# Reading a minibinder's interface with an HMG box

The surface covered by the binder was mostly helical, with a patch of aromatic side chains, a flat stretch of alanine and glycine, and a border rich in lysine and arginine. It belonged to an HMG box domain-containing protein from Helobdella robusta.

Target sequence: MTSNAFKTPKIKRPMNAFMLYRKDESVQYCKTFANILEMNAELGKKWKNEPQDVKDRYFKLAELEKQQHKQQNPDYKFRPNRK

Starting binder, 94 residues: SDDDDDDDDDEDPEEVRRYLRRQFRRLRARLRRRLARLEALVASGSISEDAFKIRLGGVIGALYIVDSGMDDYENRGLPASHAFDQFESARDLV

A model of the two together, with the target as the first chain:
């Protein structure tokens, strides 16, 4: 633990659709790529070419992540968009 | 207040579309300039080829995501919320 851990917000933003996709895909690619940044280029390309139903599944998962995050951290969304 | 004031301000769907298009185009232009800068740095010997490959991966990945998000929103009817998700994803890679 760093000396500033309790002064820094512990709340991380919820994962978006590509982050969730990359998390799943990285399990399969960990032995294929020498570094994580080569993986990002290949996964970005693969994501672009995924069928729409696959992309929609990850968008739904990202919405669920946001809902869970909102329930656990109701003050985190105190942005000037309303409420 | 339980009333949703945003309904009274009804955002023009075309204005939302123009805003998103502008944001994606600005991000794509910035990513392309960053790519050109990385290419210049490696060509001049200012960064190693290994450092170039590391930084390149994020930029290339982000460019694919920007292009996908723009195309899906413009041509496939994806909701604006999903387009914003894609914009954030591309920004996170760089």
């Amino acid at each position: 633990m760093t000396s500033n851990a309790f002064k820094t917000p512990k709340i991380k933003r919820p994962m978006n659709a590509f982050m969730l996709y990359r998390k799943d895909e990285s399990v399969q690619y960990c032995k294929t790529f020498a570094n994580i940044l080569e993986m990002n280029a290949e996964l970005g390309k693969k994501w672009k070419n995924e069928p729409q139903d696959v992309k929609d599944r990850y968008f739904k998962l990202a919405e669920l992540e946001k809902q869970q995050h909102k329930q656990q951290n109701p003050d985190y969304k105190f942005r000037p968009n309303r409420k | 207040s339980d009333d949703d004031d945003d309904d009274d301000d009804d955002e023009d769907p075309e204005e939302v579309r123009r805003y998103l298009r502008r944001q994606f185009r600005r991000l794509r232009a910035r990513l392309r300039r960053r790519l050109a800068r990385l290419e210049a740095l490696v060509a001049s010997g200012s960064i190693s080829e290994d450092a170039f490959k590391i930084r390149l991966g994020g930029v290339i990945g982000a460019l694919y995501i920007v292009d996908s998000g723009m195309d899906d929103y413009e041509n496939r009817g994806l909701p604006a919320s999903h387009a914003f998700d894609q914009f954030e994803s591309a920004r996170d890679l760089v």

All structures and binding outcomes here were computed predictions, and none came from an experiment.

Binder helix 2 ran along the target from L37 past A41 and G44 to K55. Helix 3 faced target aromatics F18, W47 and F59 and reached toward R13. Each candidate was made from the running best, initially the starting binder.

## Helix 3 and the aromatic patch

Candidate 1 carried S89M, replacing a helix 3 serine that hydrogen-bonded to target N16. The variant behaved as a compromised binder in the prediction. Methionine lay against target F18, W47 and F59, but the binder shifted, and its H82 and D85 lost hydrogen bonds to target E63 and A17. The longer side chain probably reached the aromatics at its neighbours' expense.

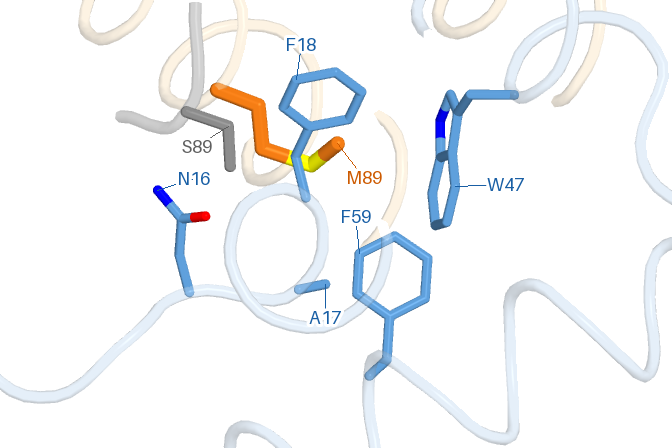
S89M beside target N16, F18, W47 and F59, with the old side chain gray, the new one orange and target residues blue. Throughout, dashed lines are the polar contacts of just the one model drawn; the text follows the consensus of the predictions, so the two can differ.

Candidate 2 was D4V+G57Y+Q86W+D92W. Binder D4 had no steady partner, G57 shared a backbone hydrogen bond with target A41, Q86 met W47 and F59, and D92 paired with R13. Introducing these mutations brought a steep decline in predicted binding. No reliable binding arrangement emerged, perhaps because three large rings crowded a close interface.

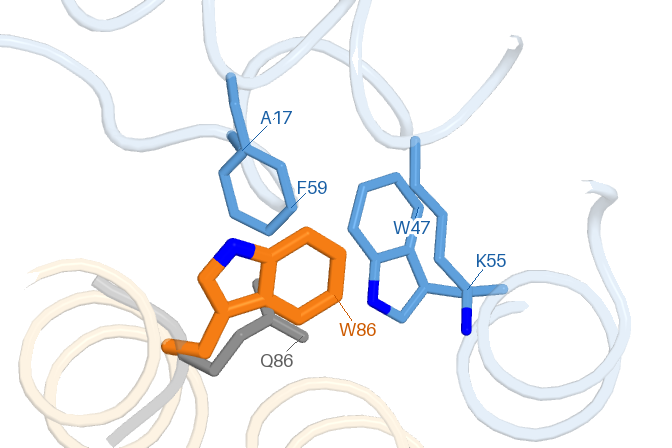
Q86W overlaid on the earlier pose, near target W47, K55 and F59.

## Helix 2 and its neighbours

Candidate 3, D9N+K53R+I54F+Y64N, changed two binder residues without lasting contacts, along with I54, which touched target L37, and Y64, which covered target G44 and K45. With these installed, the binder proved far inferior in the model. It could not be placed with confidence, so no contact identified the cause.

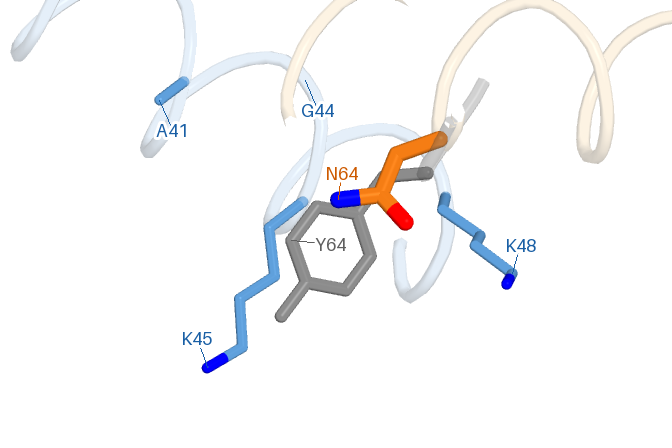
Y64N beside target A41, G44, K45 and K48.

Candidate 4 took K53R alone, at a helix 2 position with no steady target partner. Its predicted binding surpassed that of the running best, and K53R was carried forward. Arginine had no steady partner either. Elsewhere, binder D67 and L78 gained contact with target K48 and Q52, while H82 lost its bond to target E63. These contacts did not clearly explain the gain, but the result suggested that the previous candidate had suffered from its other mutations.

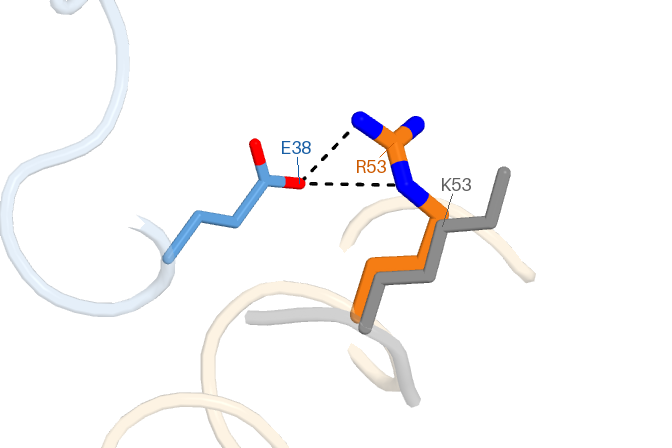
K53R shown with target E38.

Candidate 5 combined I54L+I65T+R76P+S89A. Binder I54 had touched target L37, I65 had met F18 and G44, R76 had bonded to the E50 backbone, and S89 had contacted N16 and F18. The set rendered the binder much less potent in the prediction, with no dependable pose. Threonine may have weakened hydrophobic packing, and proline may have distorted helix 2.

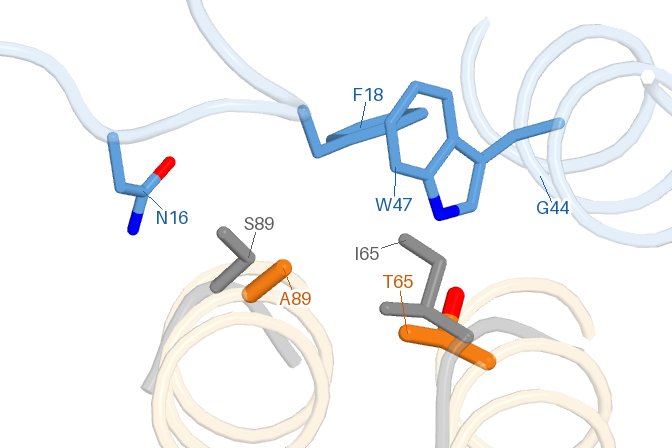
I65T and S89A on the earlier pose, with target N16, F18, G44 and W47.

Candidate 6 was G58W+I65F+L78H+L93H. Binder G58 grazed target N40, I65 and L93 shared target F18, and loop residue L78 rested on target Q52. The variant was predicted to bind far worse, and its position was uncertain. Bulky rings at 58 and 65 plausibly held helix 2 away from the surface.

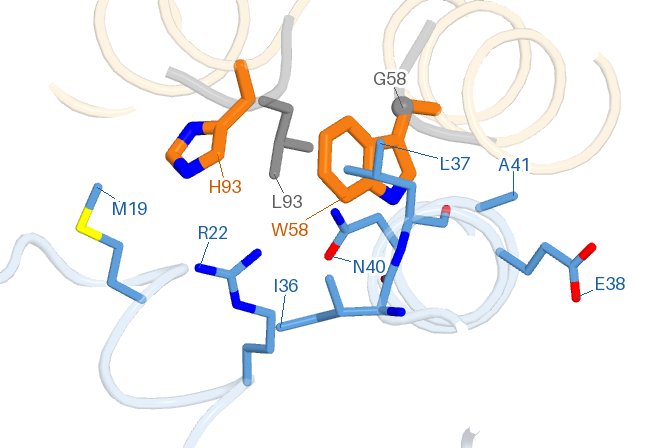
L93H and G58W on the earlier pose, near target M19, R22, L37 and N40.

Candidate 7, Y64D+D72E+H82F+D85E, altered the tyrosine over target G44 and K45, the salt bridge to K55, and two residues against F59, of which D85 also bonded to the target backbone. It behaved as a severely compromised binder in the model, finding no convincing placement. Glutamate preserved aspartate's charge, but its extra length may have spoiled the polar geometry.

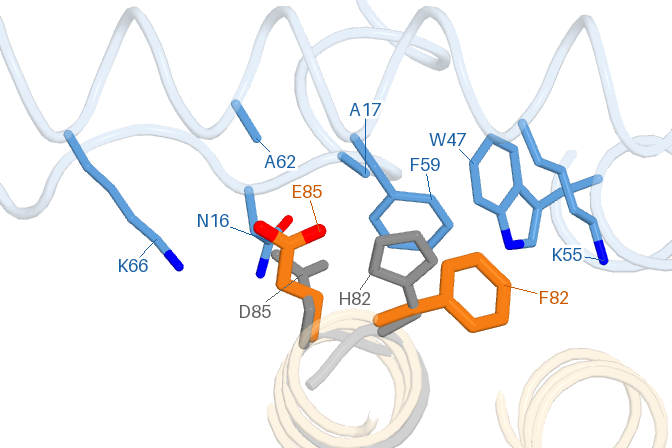
D85E and H82F on the earlier pose, with target N16, A17 and F59.

Candidate 8 was I54Y+Y64H+S68L+L93M. The old residues had touched, in order, target L37, G44 and K45, K48 and K55, and F18 and N40. What followed was a sharp decline in computed binding, without a trustworthy pose. Leucine could not replace serine's hydrogen bond to target K55, one of several possible costs.

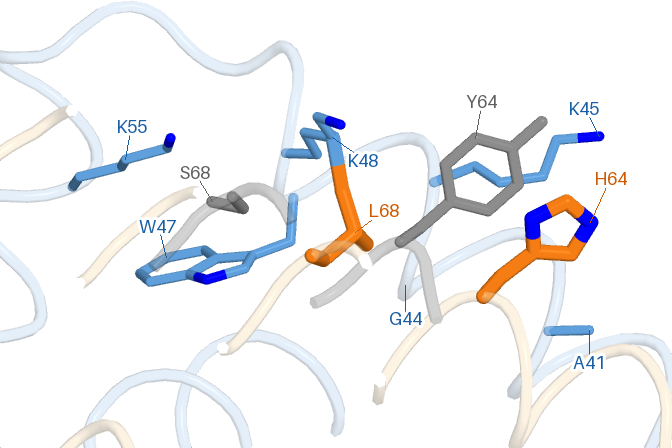
Y64H and S68L beside target G44, K45, K48 and K55.

## Polar contacts around the aromatics

Candidate 9 put D85P+Q86Y+E88D+S89T into helix 3, where the original residues hydrogen-bonded to target A17, W47 and N16, and E88 formed a salt bridge with R13. With these installed, the binder was predicted to be greatly inferior. No clear pose remained, possibly because so many neighbouring polar contacts were disturbed together.

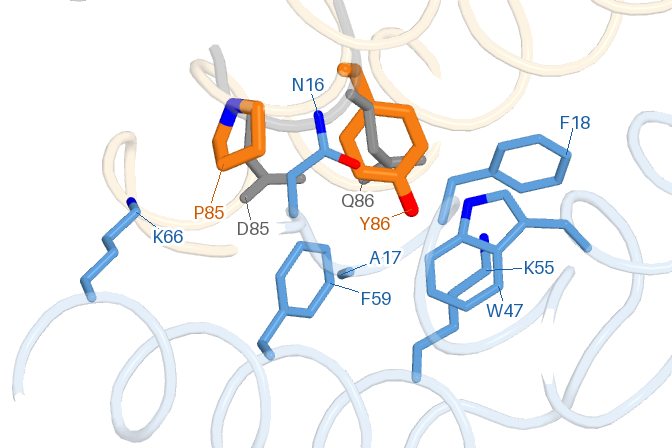
D85P and Q86Y on the earlier pose, with target N16, A17, W47 and F59.

Candidate 10 was I54L+G58N+H82R+Q86D. Binder I54 touched target L37, G58 brushed N40, H82 leaned on F59, and Q86 contacted W47 and F59. Its modelled binding surpassed that of the running best, and all four mutations were kept.

Binder L54 stayed on target L37, now joined by binder D50 and R53, with R53 also pairing with target E38. Binder N58 hydrogen-bonded to target N40. R82 retained target F59 while adding a hydrogen bond to Q52 and a salt bridge to D56, and binder D86 kept the hydrogen bond to W47. Adding polar partners while preserving most of the packing probably helped, although no single mutation could be credited.

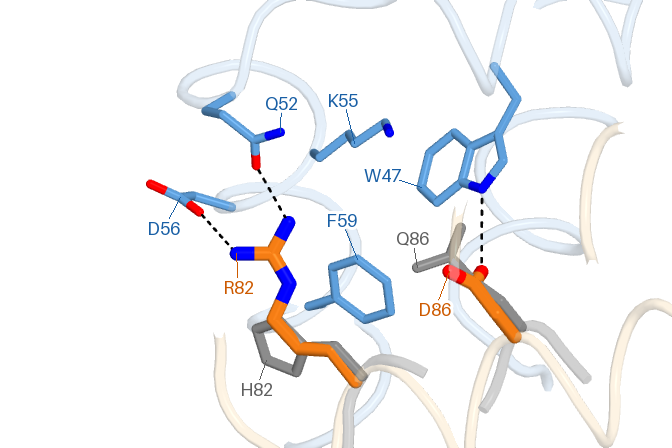
H82R and Q86D among target W47, Q52, D56 and F59.

Candidate 11 carried G61Y+Y64F+D92T+L93R. Binder G61 skimmed target N40, A41 and G44, Y64 covered G44 and K45, D92 paired with R13, and L93 lay against F18 and N40. The mutations rendered the binder far less potent in the calculation and left its placement unresolved. Tyrosine probably lacked room at 61, and arginine seemed a poor substitute for leucine on an already basic target.

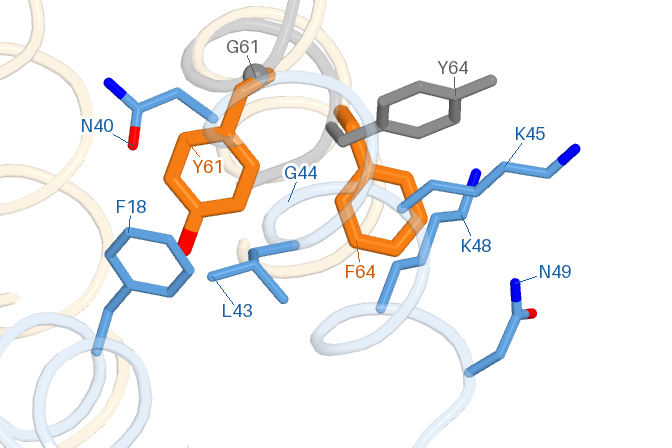
Y64F and G61Y on the earlier pose, near target N40, G44 and K45.

Candidate 12 isolated D85P, removing an aspartate that touched target N16 and F59 and bonded to the A17 backbone. The variant was expected to bind worse. Proline made a backbone hydrogen bond to target N16, but the A17 bond disappeared, and binder D86 slipped off F59. The aspartate thus appeared to be an anchor that proline's nonpolar ring could not reproduce.

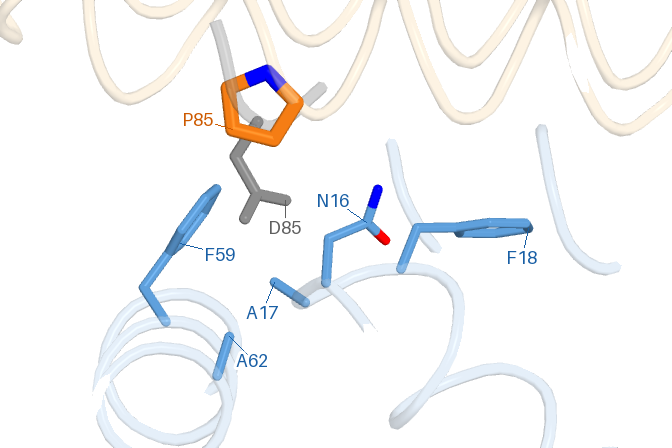
D85P beside target N16, A17 and F59.

Candidate 13 was R53Q+L54I+G57L+D85L. Binder R53 and L54 met target L37, R53 also paired with E38, and G57 and D85 bonded to the target backbone at A41 and A17. It behaved as a badly compromised binder in the prediction, with no credible pose. Leucine could not supply aspartate's hydrogen bond at 85 and may have forced the backbones apart at 57.

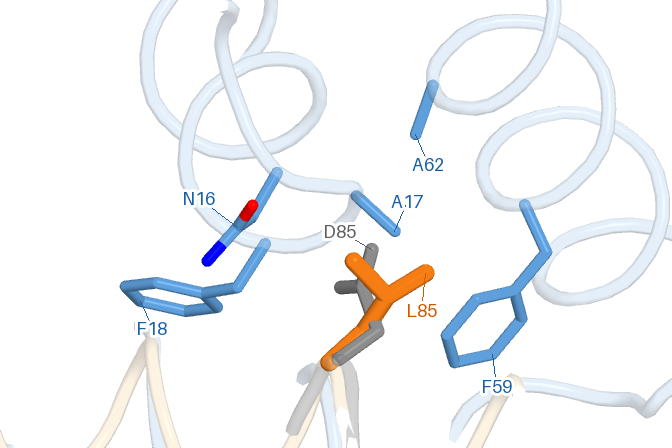
D85L on the earlier pose, with target N16, A17 and F59.

Candidate 14, G57S+S68Y+D85F+S89F, enlarged the same two backbone-binding residues, plus the serines against target K48 and K55 and against F18. Introducing it produced a large drop in predicted binding. The pose was undetermined, but crowding was a reasonable inference, consistent with the earlier S89M result.

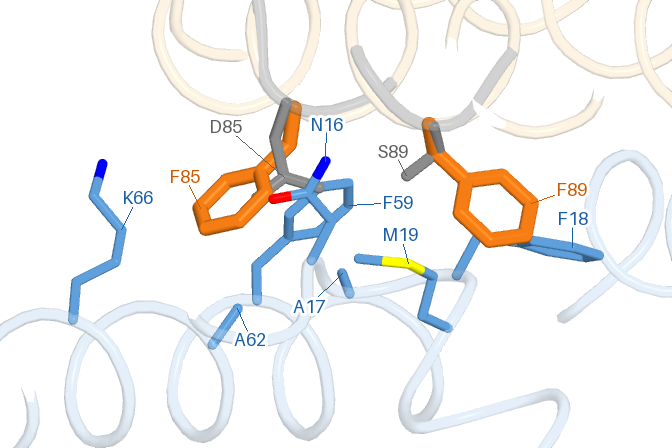
D85F and S89F on the earlier pose, near target N16, A17, F18 and F59.

## The binder's acidic tail and the target's basic border

Candidate 15 made D8E in the binder's acidic tail, where aspartate had no lasting target contact. With D8E installed, the binder proved about equivalent in the model, and the running best stayed. Glutamate also found no partner, which probably explained the indifference.

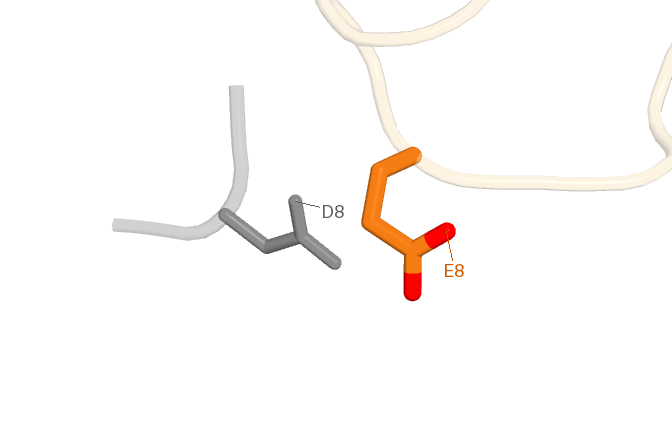
D8E with the old binder laid onto the new pose and no target residue near enough to draw.

Candidate 16 was Y64W+D67E+D72Y+R82M. Binder Y64 covered target G44 and K45, D67 touched K48, and D72 and R82 formed salt bridges with K55 and D56. Its predicted binding trailed far behind that of the running best, and no secure pose was found. Removing the charges behind both bridges was a likely contributor.

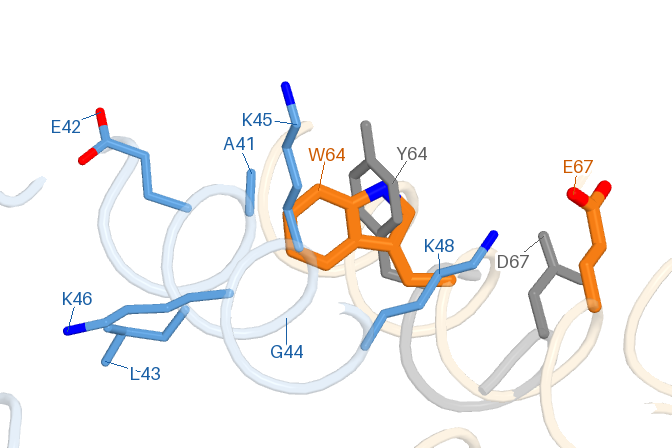
Y64W and D67E on the earlier pose, with target G44, K45 and K48.

Candidate 17 changed only the tyrosine over target G44 and K45, through Y64Q. This rendered the binder neither clearly more nor less potent in the prediction, and it was not kept. Glutamine covered the same residues, although binder D67 and D86 lost their packing against target K48 and F59. The aromatic ring therefore seemed dispensable, and the other substitutions at 64 had all come with companions that could have caused their declines.

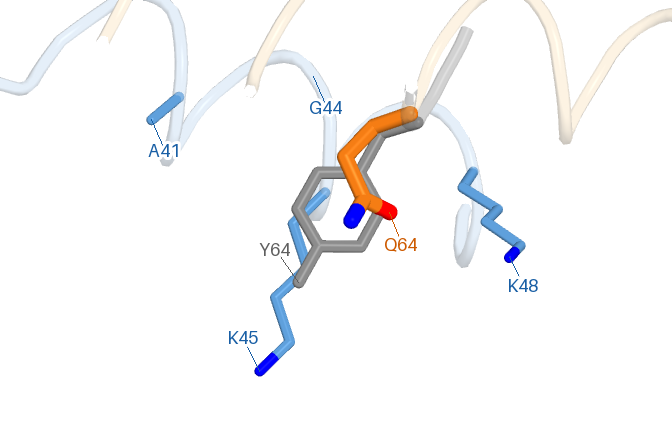
Y64Q beside target A41, G44, K45 and K48.

Candidate 18 combined G61V+D67A+R82I+D92H. Binder G61 lightly met target N40, A41 and G44, D67 touched K48, R82 engaged Q52, D56 and F59, and D92 paired with R13. The variant was computed to bind much worse and could not be reliably positioned. Branched valine may have obstructed the helices' close approach, compounding the loss of salt bridges.

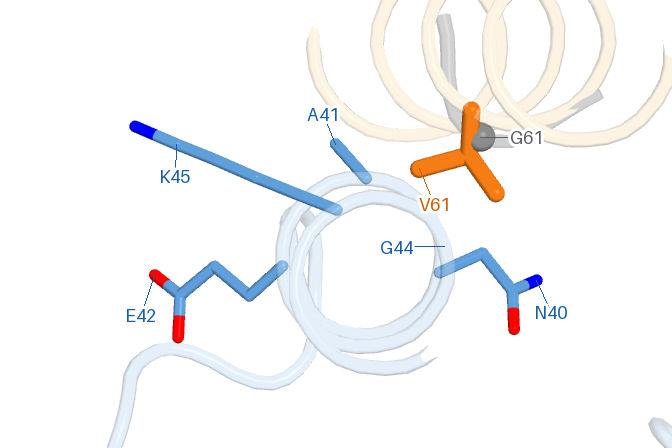
G61V on the earlier pose, near target N40, A41 and G44.

Candidate 19 was I60T+R82I+E88I+D92M. Binder I60 rested on target A41, E88 grazed R13 and N16, and R82 and D92 paired with D56 and R13. It behaved as a heavily compromised binder in the prediction. Binder T60 and I82 still touched target A41 and F59, M92 met M19, and I88 and F84 reached target F78. However, both salt bridges and the bond from 82 to target Q52 were gone, and binder D85 and D86 left F59. New hydrophobic contacts apparently could not repay those losses.

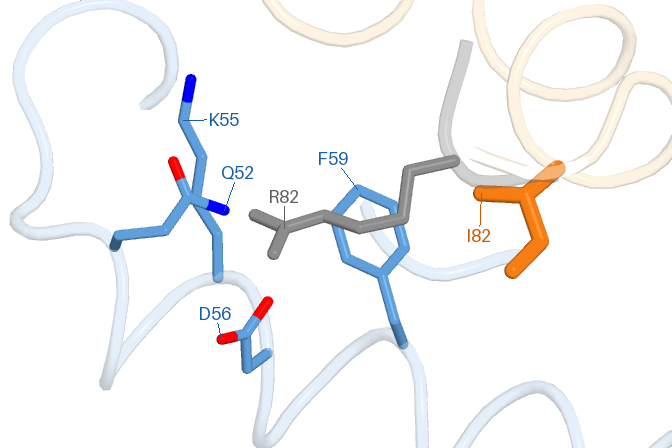
R82I beside target Q52, K55, D56 and F59.

## The whole interface

The overall best was candidate 10, carrying K53R+I54L+G58N+H82R+Q86D. It was predicted to bind far better than the starting binder, with a confidently modelled interface.

Final sequence: SDDDDDDDDDEDPEEVRRYLRRQFRRLRARLRRRLARLEALVASGSISEDAFRLRLGNVIGALYIVDSGMDDYENRGLPASRAFDDFESARDLV

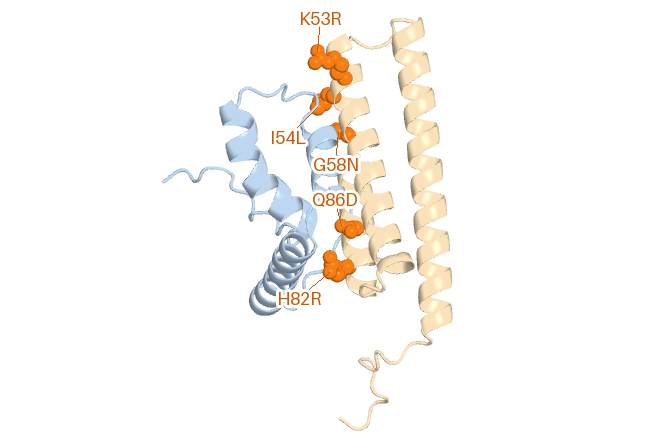
The final complex, with the target pale blue, the binder pale orange and side chains that differed from the start as orange spheres.

Along helix 2, the predictions favored arginine at 53 and an aliphatic residue at 54 near target L37 and E38, asparagine at 58 for N40, and isoleucines at 60 and 65 against A41 and F18. Serine at 68 and aspartate at 72 served target K55, while position 64 accepted tyrosine or glutamine. Glycine appeared safest at 57 and 61, though neither was changed alone.

Along helix 3, they favored arginine at 82 for target Q52, D56 and F59, and aspartates at 85, 86 and 92 for the A17 backbone, W47 and R13. A small serine at 89 and leucine at 93 covered target F18. The clearest things to avoid were methionine at 89 and proline at 85. The combined mutations also argued against adding bulk where the helices lay close and against trading salt bridges for hydrophobic contact.